Side-chain requirements of a nanobody directed at a bacterial cyclophilin-like protein

The target is a cyclophilin-like domain-containing protein from Bacilli, and the sequence considered here may represent a single domain of it.

Target sequence: MSKILLTVNGETFRATLESNHAVEAFLNRLPIVIKMNEMNGNEKYYDFSEGFPTESERVDRVKSGELMLFGSNTLVLFYKNFSTAYTYTRLGALDNLSNLAKVLGRKDVSVKIEQE

Its binding site spans several strands and their neighbouring loops, where aromatic and aliphatic side chains lie among acidic and neutral polar ones. The binder is a nanobody (VHH), and both chains are numbered sequentially, without an antibody numbering scheme.

Starting nanobody: EVQLVESGGGVVQPGGSLRLSCAASGFTLEVNPMYWYRQAAGIERELIAAIYYYGRITYVDSVKGRFTISRDNSENTMYLQMNSLRAEDTGLYYCARGPEGDQDVIIRASNVDSWGQGTLVTVSS

Co-folded model of the target and the binder:
Amino acid sequence: MSKILLTVNGETFRATLESNHAVEAFLNRLPIVIKMNEMNGNEKYYDFSEGFPTESERVDRVKSGELMLFGSNTLVLFYKNFSTAYTYTRLGALDNLSNLAKVLGRKDVSVKIEQE
Amino acid sequence: EVQLVESGGGVVQPGGSLRLSCAASGFTLEVNPMYWYRQAAGIERELIAAIYYYGRITYVDSVKGRFTISRDNSENTMYLQMNSLRAEDTGLYYCARGPEGDQDVIIRASNVDSWGQGTLVTVSS
Repeated sequence: MSKILLTVNGETFRATLESNHAVEAFLNRLPIVIKMNEMNGNEKYYDFSEGFPTESERVDRVKSGELMLFGSNTLVLFYKNFSTAYTYTRLGALDNLSNLAKVLGRKDVSVKIEQE
Repeated sequence: EVQLVESGGGVVQPGGSLRLSCAASGFTLEVNPMYWYRQAAGIERELIAAIYYYGRITYVDSVKGRFTISRDNSENTMYLQMNSLRAEDTGLYYCARGPEGDQDVIIRASNVDSWGQGTLVTVSS
């Protein structure tokens, strides 16, 4: 049961991660500072240059605060609830969603990610 | 109703440039995989470039380094910037929409769910 901290615009969010090979590989990349791209007012994403192990599945509905991997190399943080036809590998979710959408805003953001 | 309207085709000399546009209506262009296909006379349509949901881009080898696919979400429009044009680039250029959720690297034309009317590009001296 791994915990990470995401710091965005001066606010820090704790996330609890799944226990899988993608998470293991993701943790080995930390700490990082990444510029995440905005998508649709729903999510932020970042393409890593090197891929991760994947266990892609249909998720049907995503929830605000979920952290997922799209394909082998795209990290996604969702900040709205919506239905999707895309498949993802689950990585984890934020423990507390207070003001997530407001903190993230509708533009690209710099996110610091580190193990707690 | 989903509509895709291409524009920007024309006659250009070898080595020249053109920029094609695909104006989308009836859906949010960003959500679907989007493609440029081309069709030379007597040949089946061929995929030449794709842009996917999270912005991953692919090109066929014959256009890499010369063509650039892009999109402008505020204009709901996809573009194809074509540089260093060659005679073999002559053909009818189509924009196409793939089904939401489709991630396949190789998209067969039979899986396209909407086509534009095409815009003609002629590369000749």

In the starting design, CDR2 residues Tyr53 and Tyr54 meet the target's strands around Glu43. Glu30 and Val31 of CDR1 reach target Met39, Asn40 and Tyr86, while Glu100 and Gln103 of CDR3 reach target Ala85, Tyr86 and Phe70. All structures and binding outcomes described here are computational estimates, and none has been measured. Each variant is made from, and compared with, the best design so far, called the reference.

The first variant carries Pro33Ser, which replaces a CDR1 proline that only grazes target Tyr86. It would seem from the prediction that this mutation lowers affinity. The variant cannot be placed reliably on the target, so the serine's contacts are unknown. Since proline touches so little, its contribution may lie in restricting the backbone of the loop.

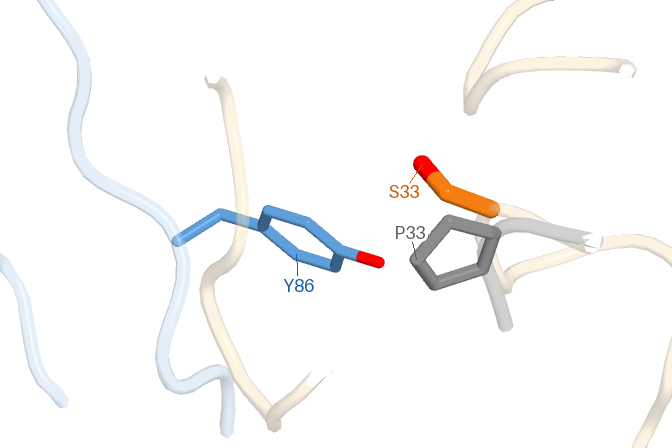
Pro33Ser beside target Tyr86, with the old side chain in gray, the new one in orange and the target residue in blue. Throughout, dashed lines are the polar contacts of just the one model drawn; the text counts only contacts that most of the models share.

Val31Phe enlarges a CDR1 residue whose backbone forms a hydrogen bond to target Tyr86. The calculation flags a large fall in affinity, and no dependable bound arrangement emerges. Phenylalanine has the same backbone groups, so a plausible explanation is that its ring is harder to accommodate than the compact, branched valine.

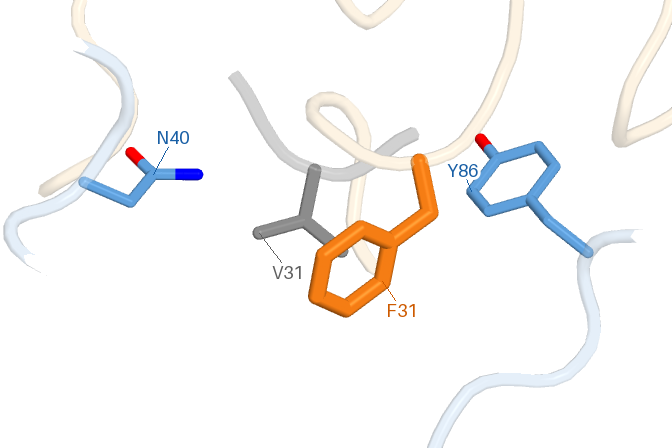
Val31Phe with target Asn40 and Tyr86.

In CDR2, Tyr54Arg puts a long, positively charged side chain in place of an aromatic one. The tyrosine rests against target Glu43, Tyr45, Phe70, Thr74, Val76 and Tyr88, and forms hydrogen bonds to Glu43 and Tyr88, with a backbone bond to Tyr45. There is reason to expect that the mutation makes binding much weaker. The model finds no convincing placement for this variant. Although arginine could in principle pair with target Glu43, it probably suits the largely hydrophobic surroundings poorly.

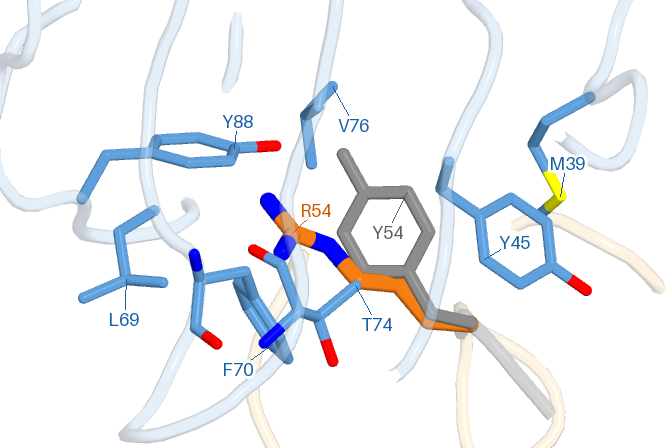
Tyr54Arg laid onto the reference pose, among target Met39, Tyr45, Leu69, Phe70, Thr74, Val76 and Tyr88.

Tyr54Lys exchanges the same ring, bonded to target Glu43 and Tyr88, for a flexible chain ending in an amine. The model suggests that affinity is far lower than before, and it leaves the binding geometry unresolved. Lysine lacks a broad, flat face, and stripping water from its charge in this pocket is likely to be costly.

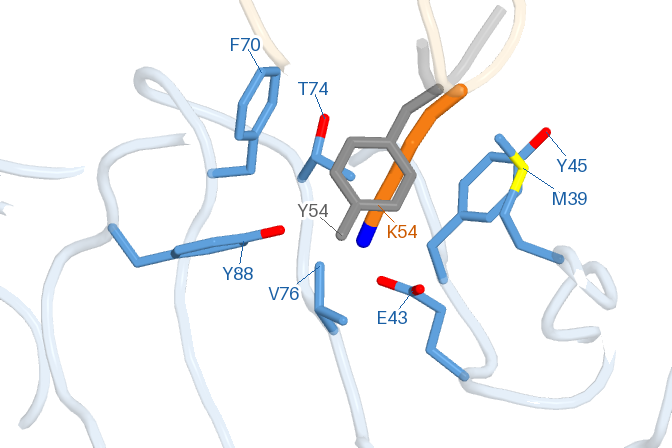
Tyr54Lys laid onto the reference pose, among target Met39, Glu43, Tyr45, Phe70, Thr74, Val76 and Tyr88.

Pro33Tyr introduces an aromatic side chain where the CDR1 proline lightly brushes target Tyr86. Following this mutation, the complex is predicted to be much less stable. No contacts can be assigned to the tyrosine with confidence. The penalty exceeds that of serine, perhaps because crowding adds to the loss of backbone restraint.

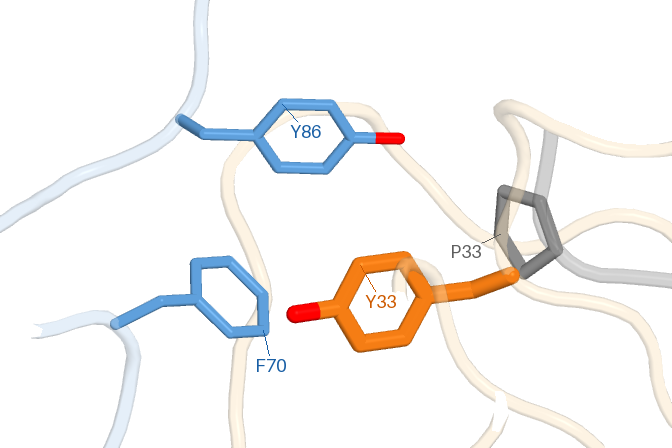
Pro33Tyr with target Phe70 and Tyr86.

Tyr54Met places an uncharged, hydrophobic side chain at the CDR2 position that lies against target Phe70, Val76 and Tyr88. It would seem that this leaves predicted affinity far lower. The modelled complex is too uncertain to inspect, but the result implies that hydrophobicity alone is insufficient, since methionine supplies neither the ring nor the hydroxyl.

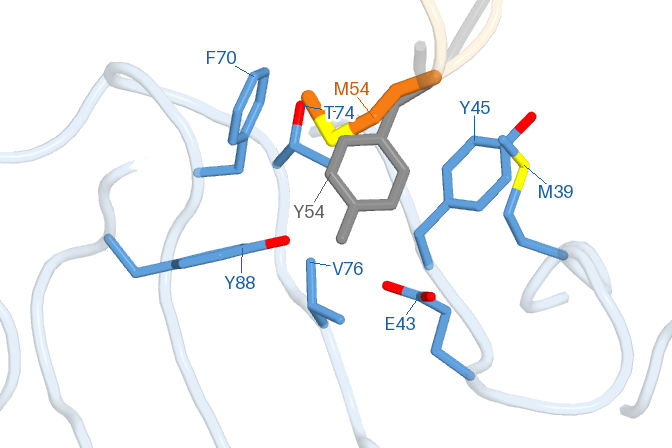
Tyr54Met superimposed on the reference pose, with target Met39, Glu43, Tyr45, Phe70, Thr74, Val76 and Tyr88.

The adjacent CDR2 tyrosine packs against target Met39, Glu43 and Tyr86 and forms a hydrogen bond to Glu43. Tyr53Phe removes only its hydroxyl. Computed affinity registers a steep drop, and the nanobody no longer has a well-defined position on the target. Because the ring is retained, the loss points to the hydroxyl, most likely as a donor to the carboxylate of target Glu43.

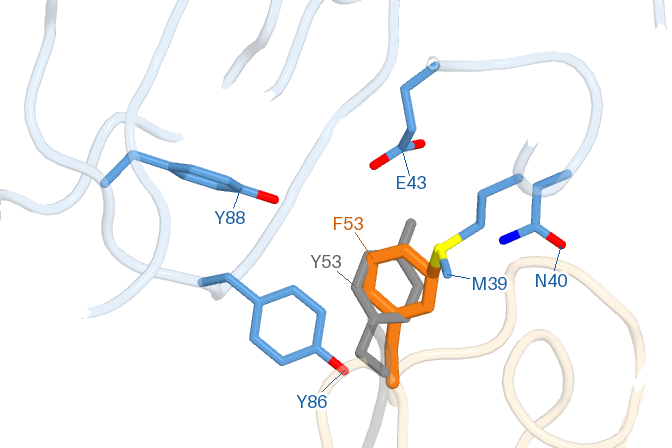
Tyr53Phe with target Met39, Asn40, Glu43, Tyr86 and Tyr88.

Arg56Lys keeps the positive charge of a CDR2 residue that has no persistent contact with the target. There is reason to expect stronger binding from this mutation, and the variant becomes the reference. Lys56 forms a salt bridge with target Asp47, lies against Phe70 and makes hydrogen bonds to Asn73 and Thr74. Its compact amine may fit this polar patch better than the wider guanidinium group of arginine. Elsewhere in the nanobody, Tyr53 trades packing against target Glu43 for Phe70, Tyr54 reaches target Met39, and Gln103 gains a hydrogen bond to the backbone of target Thr87.

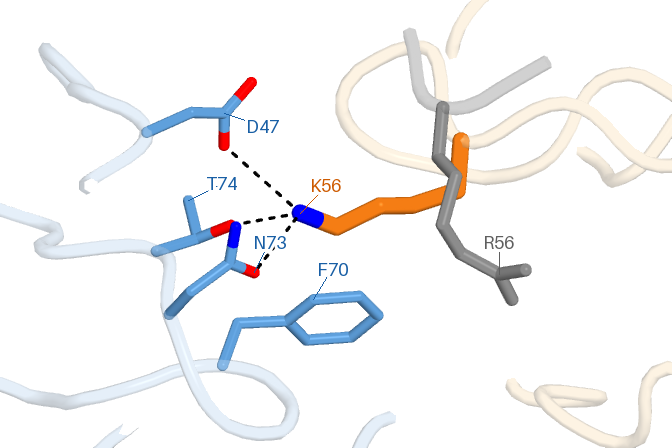
Arg56Lys with target Asp47, Phe70, Asn73 and Thr74.

On this background, Val31His places a polar ring at the CDR1 position whose backbone bonds to target Tyr86. The model suggests that it leaves affinity lower than before. His31 keeps the backbone bond, but the nanobody's Tyr53 loses its hydrogen bond to target Glu43. Taken with the phenylalanine variant, this suggests that a bulky ring at position 31 disturbs the seating of nearby residues.

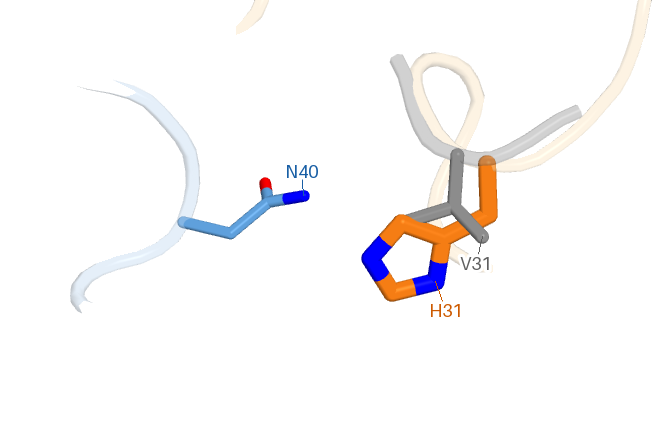
Val31His beside target Asn40.

Tyr54Asn substitutes a short amide for the CDR2 ring, which now also touches target Met39 and still bonds to Glu43 and Tyr88. Following the mutation, the modelled complex is far less stable, and its geometry cannot be trusted. Asparagine can form hydrogen bonds, but it is probably too short to reach the same partners or fill the space between them.

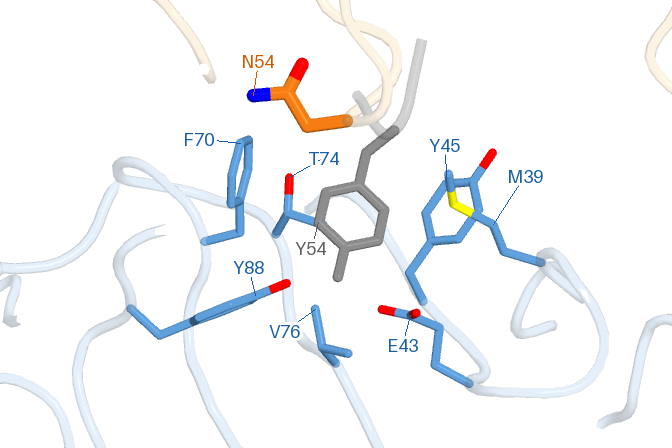
Tyr54Asn laid onto the reference pose, among target Met39, Glu43, Tyr45, Phe70, Thr74, Val76 and Tyr88.

Pro33Gly removes the CDR1 side chain that skims target Tyr86. The predicted affinity would seem to be lower. Gly33 makes no lasting contact, and the nanobody loses both the hydrogen bond from Tyr53 to target Glu43 and the packing of Glu100 against target Tyr86. These effects in the other CDRs, together with the serine and tyrosine results, are consistent with proline helping to hold the binding surface in shape.

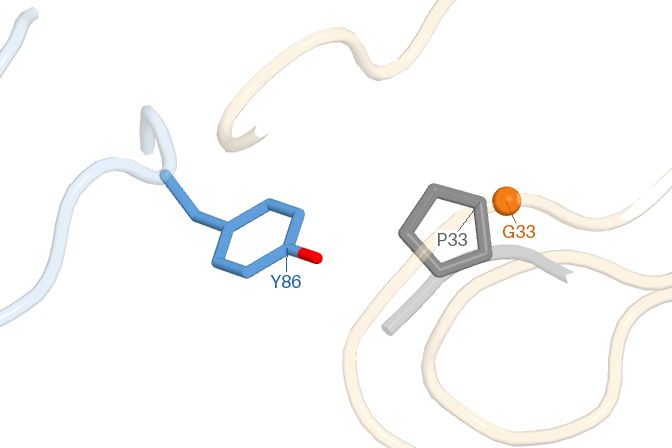
Pro33Gly beside target Tyr86.

Tyr54Trp offers a larger aromatic group to the pocket where the CDR2 tyrosine meets target Glu43, Tyr45, Phe70 and their neighbours. The prediction marks affinity as sharply down and yields no reliable bound structure. The indole may be too large, and its hydrogen-bond donor sits differently from a tyrosine hydroxyl. Across the substitutions at this position, the pocket appears to select for size, shape and a polar tip together.

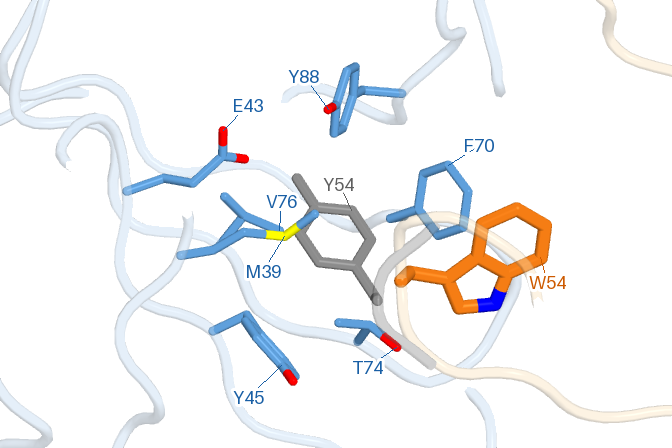
Tyr54Trp superimposed on the reference pose, with target Met39, Glu43, Tyr45, Phe70, Thr74, Val76 and Tyr88.

Gly55Asn adds a side chain at a CDR2 position with no consistent target contact. There is reason to expect that it strengthens binding, and it is carried forward with Lys56. Asn55 forms a hydrogen bond to target Tyr45, which plausibly accounts for the gain. Its neighbours also adjust: Tyr53 shifts its packing from target Phe70 back to Glu43, and Tyr54 loses its contact with target Thr74.

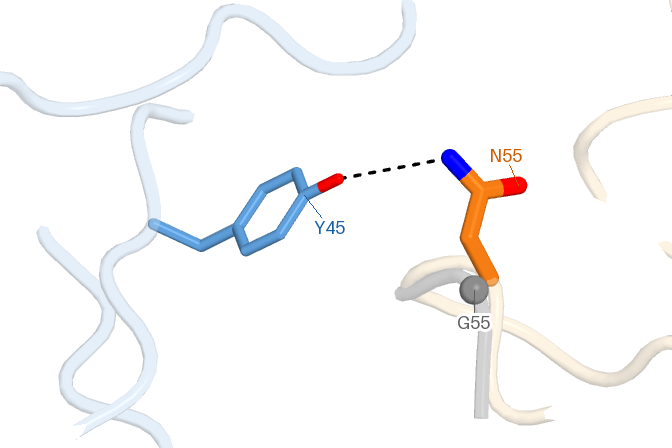
Gly55Asn beside target Tyr45.

Glu30Ser shortens and neutralizes a CDR1 residue that leans on target Met39 and Asn40. The model suggests that affinity is higher than before, and Ser30 joins Asn55 and Lys56 in the reference. The serine makes a hydrogen bond to target Asn40 in place of the earlier packing, and the nanobody's Tyr54 regains contact with target Thr74. A short hydroxyl side chain may simply match Asn40 better, although removing a negative charge from the edge of a site bearing acidic residues could also help.

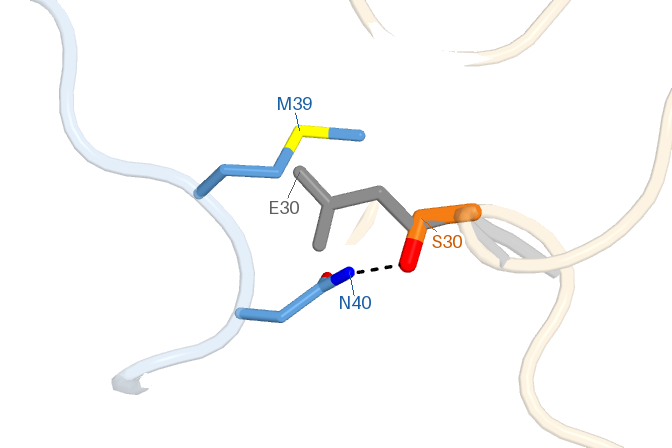
Glu30Ser with target Met39 and Asn40.

Lys56Gln puts a neutral amide in place of the CDR2 lysine, which in this reference forms a salt bridge with target Asp47, rests on Phe70 and bonds to Thr74. Following this mutation, the complex is predicted to be less stable, so lysine is retained. Gln56 preserves the contacts with target Phe70 and Thr74 but lacks the salt bridge, which is the likely cause. Charge alone seems insufficient, however, since arginine at this position does not steadily engage Asp47.

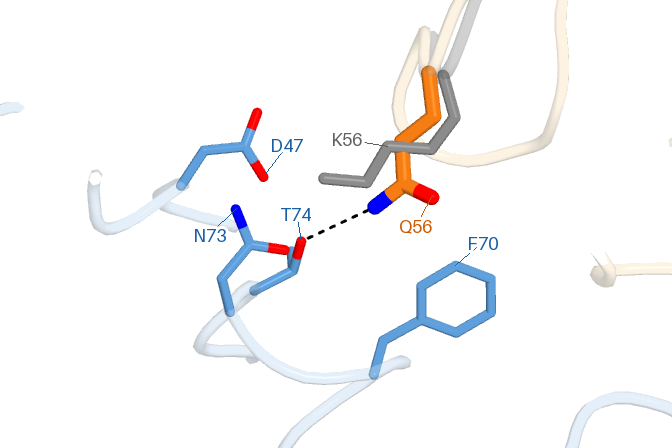
Lys56Gln with target Asp47, Phe70, Asn73 and Thr74.

The best design of the series combines Glu30Ser, Gly55Asn and Arg56Lys. Its predicted binding ranks far above that of the starting nanobody, although confidence in the modelled interface is only moderate.

Final nanobody: EVQLVESGGGVVQPGGSLRLSCAASGFTLSVNPMYWYRQAAGIERELIAAIYYYNKITYVDSVKGRFTISRDNSENTMYLQMNSLRAEDTGLYYCARGPEGDQDVIIRASNVDSWGQGTLVTVSS

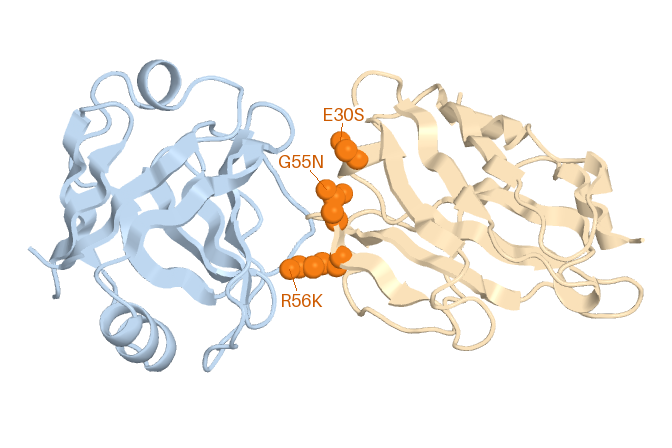
The whole final complex, with the target in pale blue, the nanobody in pale orange and the side chains that differ from the start as orange spheres.

The predictions favor an interface centred on CDR2, with tyrosine at both positions 53 and 54. Tyr54 fills the pocket lined by target Met39, Tyr45, Phe70, Thr74 and Val76 while bonding to Glu43 and Tyr88. Tyr53 lies against target Met39 and Tyr86 and, in the final design, bonds to Asn40 as well as Glu43. Around this core, the preferred side chains are polar ones that reach a specific partner: lysine at 56 for target Asp47, asparagine at 55 for target Tyr45, and serine at 30 for target Asn40. In CDR3, Glu100 and Gln103 cover the target loop from Ala85 to Thr87, but no variant tests their importance.

The predictions also favor keeping a compact valine at 31 and a rigid proline at 33 in CDR1. They argue against bulky rings at either position, a more flexible backbone at 33, removal of the hydroxyl at 53, and arginine or glutamine in place of lysine at 56. At position 54, every replacement examined, whether positively charged, aliphatic, small and polar or larger and aromatic, is expected to weaken binding greatly.